Student: How does a minibinder grip a surface where greasy isoleucines sit beside acidic and polar side chains? The target is a DUF2059 domain-containing protein from Vibrio.

Target sequence: MKRLKIASMAVALSVASMAHAELMTQDQLNSLFQDASTSPAALVEKFSQYPAADNLVPFLKETAKQRNEILPQVITHAFIKYPEHIDLIVQTARELGLSNQDITIAAIEAGIDPTIIAEATAAGIEAVAETPVPNAPTKKDPISAN

Starting binder, 72 residues: NHELDMRLDEAERRLERIPRPDSPAARLAYEWAREQLEEHLGTEEGRAYTAWLIEALTVLIERAEARAAARQ

In silico complex, binder last:
């Protein structure tokens, strides 16, 4: 019998090293996007073979980079697959340029409880209110001064 | 909250004209918006959030109407 260091080490050491060793390489991320005809649902299903805690953010960022047009639908399927990561998905989607309205629509299409949607939206509203971004140059519109 | 109530009443009328297979997300959003209105009575923040939820519901209804039209 081989010791199968995989099984033993995974139990004893996996908590710490799986968190680090679970990151997808760029080659693995690229392989998810090789077939441009992959549906948003199928894309999330392929991604689901990788640990979500460390890889969900890179996966969504790569989706925005390589197939931005399907990002809202990928967000919907990420909500369906990973309801325990809703706050992370919402935060990432906002960073990637989806409006709170787009995120709310995607979440509702995923069948997400309004309490979870309300909580995620409130956290986003508070972040905007406490940062200098609400008074940012884009709001002042200084470029349009002629 | 008369305005939010009236918006939800209109959304309900639109939903009643949409086949159920075309409107599951919109119907869920309607029920959630109705619950949010009842729970957030009397606060400006709660009313603002409920109004945002009703805006999402309106988009979902429009999509459901389009799906129903495309199938017919």

Tutor: It has to cover the hydrocarbon without stranding the polar groups. All structures and outcomes here are computed, so experiments might show something different. Initially, binder helix 2 sets A25, A29 and W32 against target I108, and L28 against target G111. On helix 3, W52 meets target N100, V59 and L60 cover target I105, and R63 forms a salt bridge with target E109. Each variant is built on the best design so far, the template.

Student: Would dropping Y49Q with E55H mean missing a better binder?

Tutor: No, predicted binding declines. On helix 3, Y49 grazes target P114 and A118, and E55 grazes target Q101. The variant cannot be placed reliably, and such light contacts leave the decline unexplained.

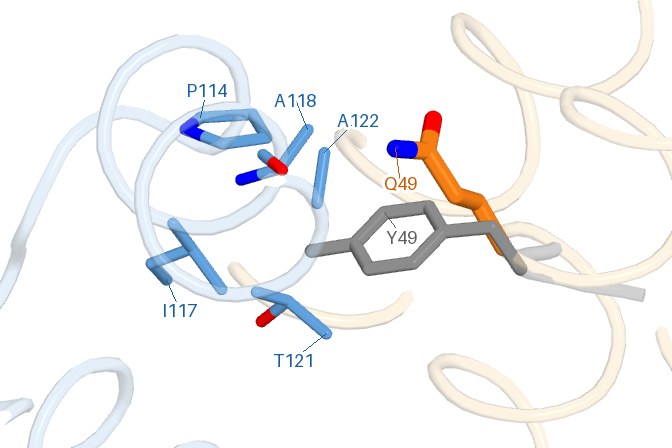
Y49Q overlaid on the template's pose near target P114 and A118, with the old side chain gray, the new one orange and target residues blue. These views use one predicted model apiece and draw its polar contacts as dashes; only those that persist from model to model count as bonds in the text.

Student: How do you rate L28R with E31R?

Tutor: Beneficial, by prediction, and this becomes the template. On helix 2, R28 keeps leucine's contact with target G111 and adds hydrogen bonds to the target backbone at I108 and E109. Arginine plausibly suits the carbonyls exposed where that helix ends. R31 finds no lasting partner, and the binder shifts, bringing W52 against target P134, so the credit cannot be cleanly assigned.

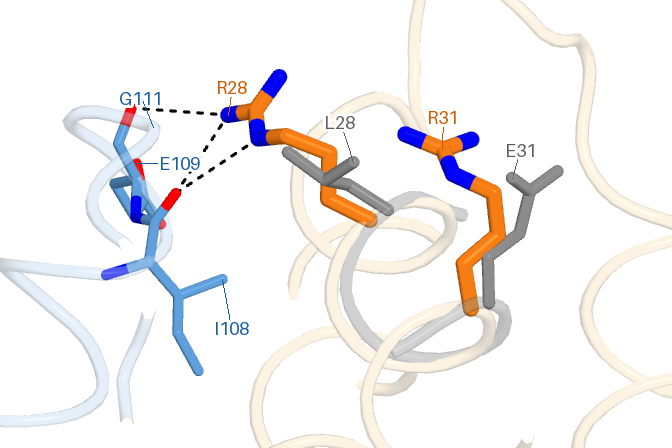
L28R and E31R, with the old binder overlaid on the new pose beside target I108, E109 and G111.

Student: With H40R, would the binder hold on more firmly?

Tutor: No, far less firmly in the model. H40 on helix 2 rests against target P137 and K139, whereas arginine has no stable contact. The binder shifts and W52 leaves target P134. Repulsion from target K139 may contribute.

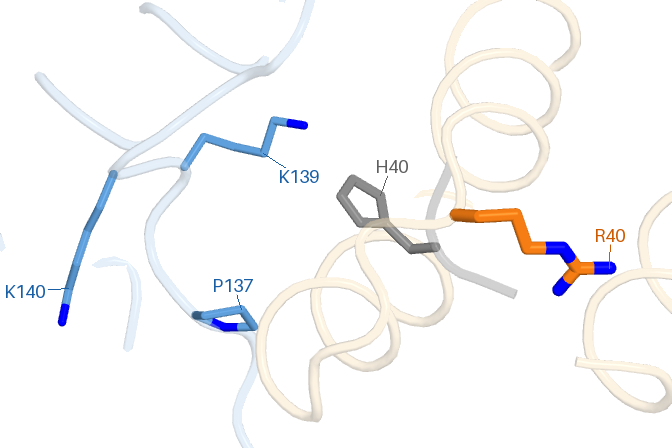
H40R beside target P137, K139 and K140.

Student: Is complex formation favored or disfavored by R28L, E45F and G46A?

Tutor: Strongly disfavored, the prediction says, with no dependable structure. Leucine cannot make R28's side-chain hydrogen bonds, a likely cost. But E45 and G46 on helix 3, which only brush target P137, change too.

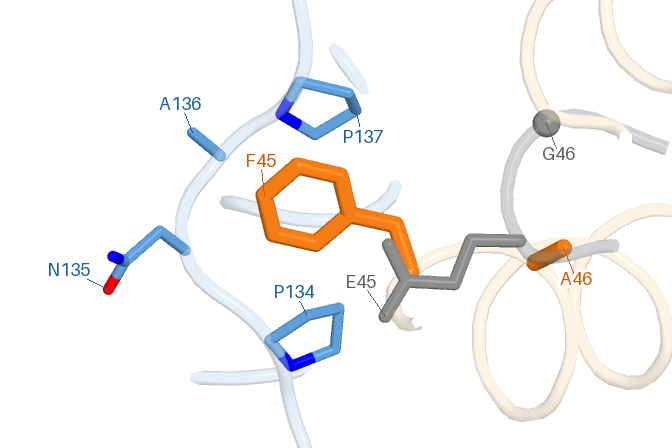
E45F and G46A beside target P134 through P137.

Student: Would dropping A56I mean missing a better binder?

Tutor: Yes, it is predicted to bind better, and it joins the template. The alanine on helix 3 hardly reaches target Q101, I105 and I108, while isoleucine settles against T104 and I105. The larger hydrophobic side chain probably fills a gap between the helices.

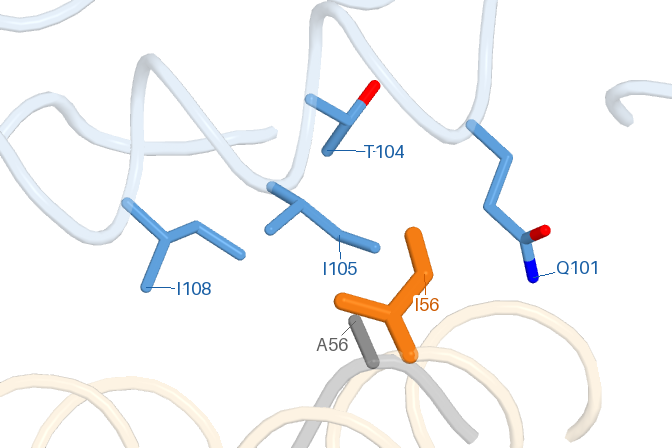
A56I beside target Q101, T104, I105 and I108.

Student: How do you rate Y49F?

Tutor: Very harmful, by prediction. In this template, Y49 hydrogen-bonds to target T115 and the backbone of P114 and T115, and lies against A136 and P137. Phenylalanine lacks only the hydroxyl, yet no convincing complex emerges, suggesting that those bonds matter here.

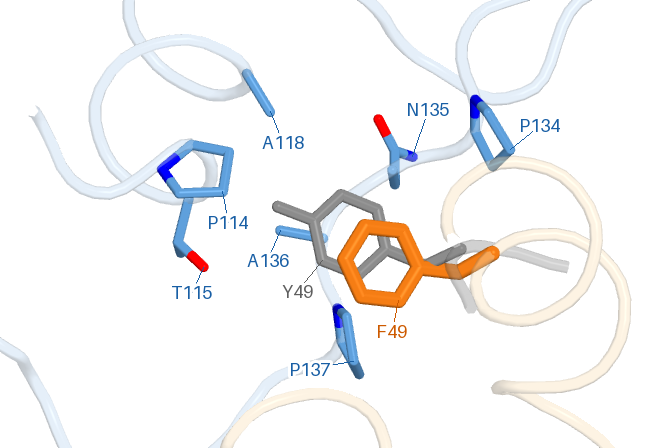
Y49F overlaid on the template's pose near target P114, T115, A136 and P137.

Student: Would W32Y with E35R give a firmer hold?

Tutor: No, the modelled hold is far weaker. On helix 2, W32 spans target I108, I112, D113 and P114, while E35 has no regular partner. A smaller ring might cover that patch less well, but the variant's placement is too uncertain to tell.

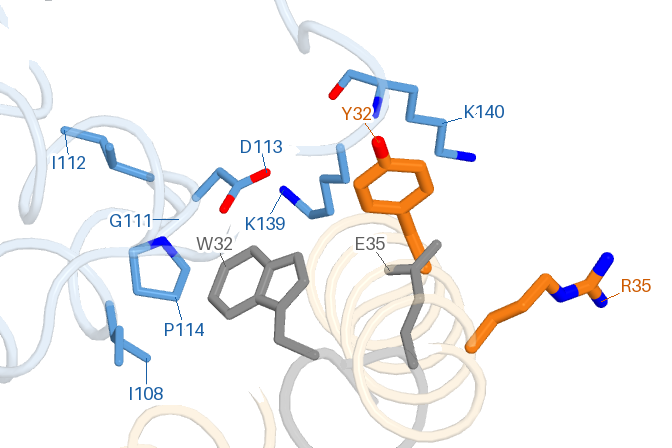
W32Y and E35R overlaid on the template's pose near target I108, D113 and P114.

Student: Does E45L favor or disfavor the complex?

Tutor: It disfavors it in the prediction. E45 lies against target N135, whereas leucine just skims target I125. The binder shifts: Y49 gains contact with I125 but loses its hydrogen bonds to target T115, and L53 leaves target P114. Those indirect losses may explain the decline.

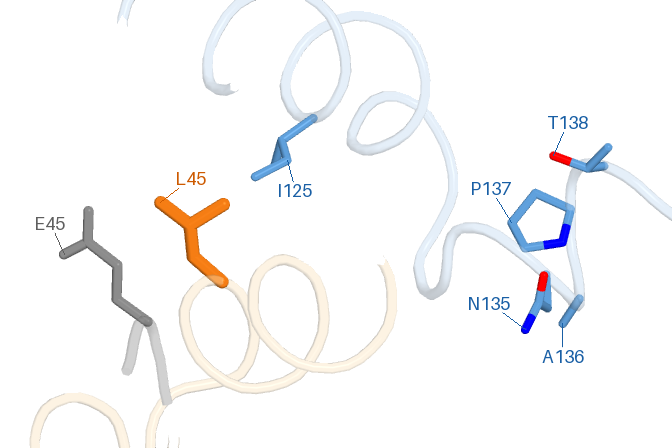
E45L with target I125 and N135.

Student: Would dropping the combination A25L, A48Q and Y49H mean missing a better binder?

Tutor: No, predicted binding falls sharply. L25 keeps alanine's partners, Q48 on helix 3 loses target P134, and H49 touches target T115 but trades tyrosine's hydrogen bonds for one to target E119. The shifted binder also puts E45 near that acid and pulls L60 off target I108 and E109. Repulsion and lost packing probably outweigh the new bond.

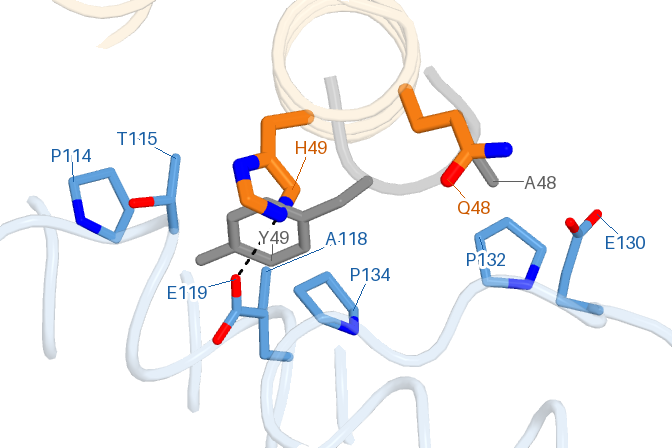
Y49H and A48Q with target T115, E119 and P134.

Student: How do you rate E35M with R63F?

Tutor: Very harmful, according to the model, which finds no reliable arrangement. E35 has no stable contact, and R63 only grazes target I105 and E109 in this template. Losing a positive charge near E109 could hurt, but the contacts explain little.

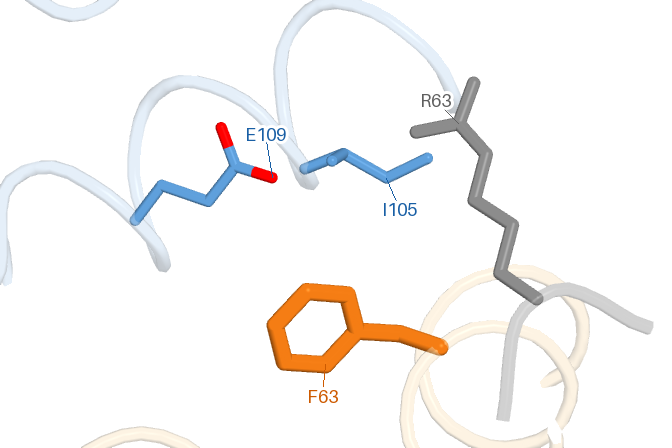
R63F beside target I105 and E109.

Student: With W32Y, E35R and W52F together, would the binder hold more firmly?

Tutor: Yes, more firmly by prediction, and all three enter the template. Y32 retains target I108, D113 and P114, and R35 forms a salt bridge with D113. Where W52 meets target T104 and V133, F52 meets N100, Q101, T104 and I125. The binder shifts, giving up A25's contact with target I108 and Y49's bonds to target T115.

The first two mutations fare badly on the same template without W52F, so it makes the difference in this combination. Perhaps its smaller ring lets the binder settle where the salt bridge can form.

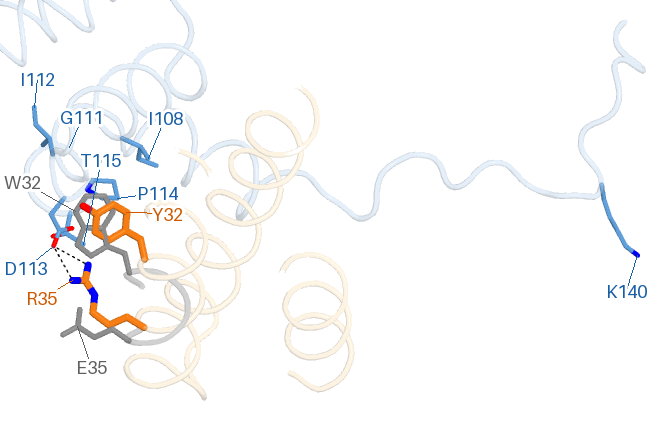
W32Y and E35R beside target I108, D113 and P114.

Student: Is the complex favored or disfavored by A25Q, A48V and L60Y?

Tutor: Strongly disfavored in the model. A25 sits against target E109, A48 skims target I125 and A129, and L60 skims target I105, I108 and E109. Every replacement is larger, so crowding is plausible, though there is no trustworthy structure to confirm it.

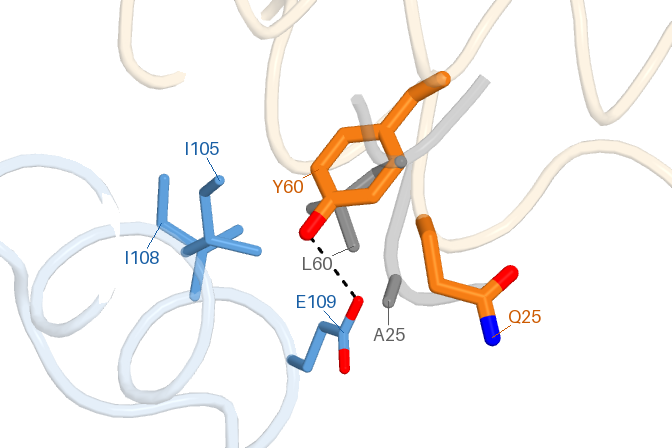
L60Y and A25Q beside target I105, I108 and E109.

Student: Would dropping the combination R35K, F52I and V59L mean missing a better binder?

Tutor: No, expected binding is far worse, and the arrangement is unresolved. Lysine may not reproduce R35's bridge to target D113, isoleucine lacks F52's flat ring, and leucine changes the shape facing target I105. Any of these could be responsible.

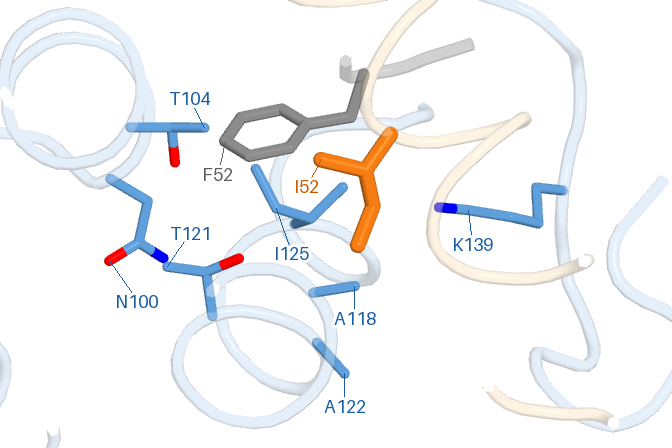
F52I with target N100, T104 and I125.

Student: How do you rate R28H with R63F?

Tutor: Very harmful, by prediction, with no clear placement. Both arginines engage target E109, R28 through its backbone and R63 through a salt bridge. Histidine is shorter and mostly neutral, and phenylalanine is nonpolar, so both links are probably lost.

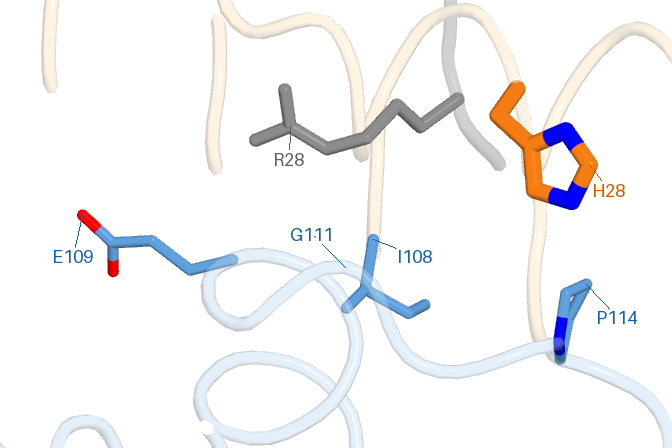
R28H beside target I108, E109 and G111.

Student: Would R28T, L53K and V59I give a firmer hold?

Tutor: No, the computed hold is far weaker, and the binder sits differently. T28 touches target I108 without arginine's hydrogen bonds. Position 53 swaps packing against target P114 for a salt bridge with target E126, and I59 reaches target Q101 as well as I105. The new contacts apparently cannot repay the losses.

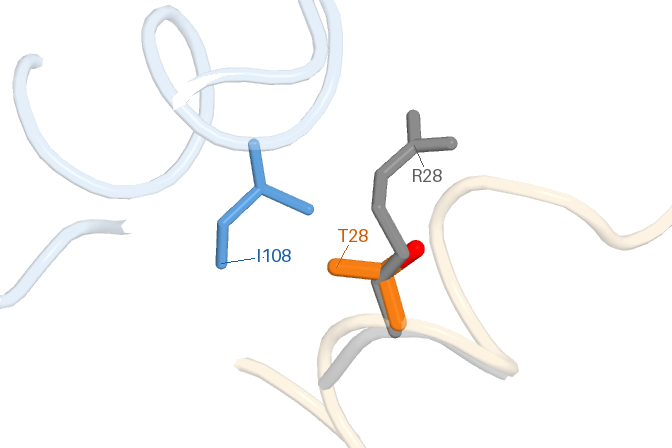
R28T near target I108, with the old binder overlaid on the new pose.

Student: Does E38D with V59I favor or disfavor the complex?

Tutor: Neither; predicted binding is about the same, so the template stays. Position 38 on helix 2 has no lasting contact either way, and I59 again adds target Q101 as the binder shifts. This suggests that the previous variant suffers mainly from R28T, L53K or both.

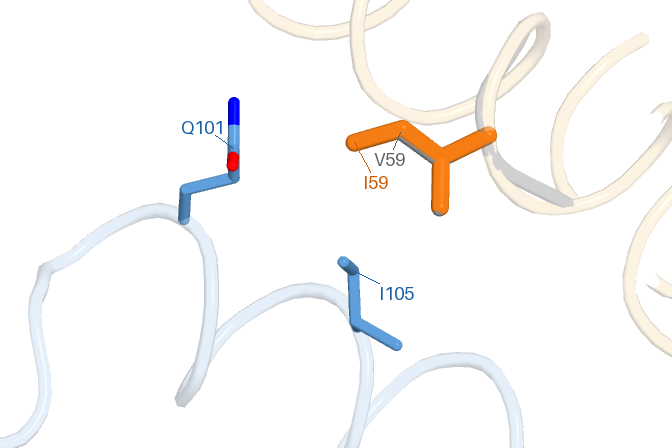
V59I near target Q101 and I105, with the old binder overlaid on the new pose.

Student: Would dropping the combination R35E, F52Y and R63Y mean missing a better binder?

Tutor: No, predicted binding declines steeply, leaving no credible structure. The arginines that pair with target D113 and E109 both disappear, and E35 may repel D113. The effect of Y52's added hydroxyl cannot be separated from that.

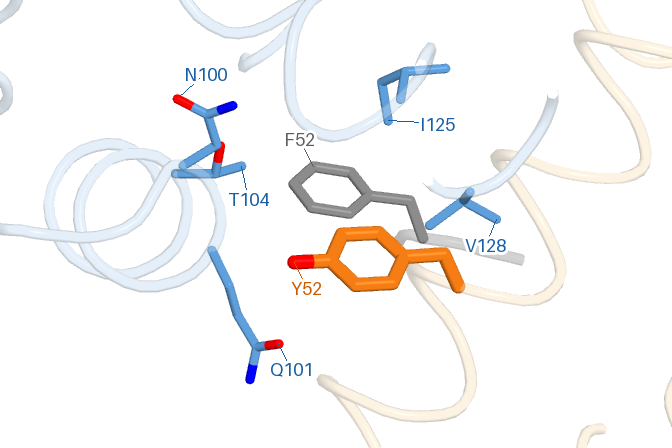
F52Y overlaid on the template's pose near target N100, Q101, T104 and I125.

Student: Which design is best overall?

Tutor: The one carrying L28R, E31R, W32Y, E35R, W52F and A56I. It is predicted to bind far better than the start, with a confidently modelled interface.

Final sequence: NHELDMRLDEAERRLERIPRPDSPAARRAYRYARRQLEEHLGTEEGRAYTAFLIEILTVLIERAEARAAARQ

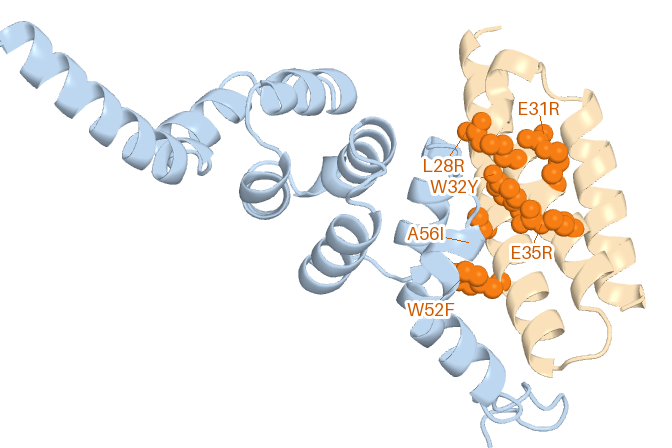
The final complex, with the target pale blue, the binder pale orange and side chains that differ from the start as orange spheres.

Student: So what does this target want from a binder?

Tutor: The predictions favor close hydrophobic packing bordered by polar links. Binder I56 and V59 cover target I105, A29 and Y32 cover target I108, and L53 meets target P114. Phenylalanine at binder position 52 fits against target T104 and I125, and is preferred to tryptophan when Y32 and R35 are present. Around these, the models favor binder arginines at 28 for the target backbone at I108 and E109, at 35 for target D113, and at 63 for target E109, plus tyrosine at 49 to hydrogen-bond to the target backbone at P114.

They argue against removing that tyrosine's hydroxyl, and against H40R or E45L. Less certainly, since the mutations come in groups, they discourage replacing those three arginines, putting a charge at binder position 53, or adding bulk at 25, 48 and 60.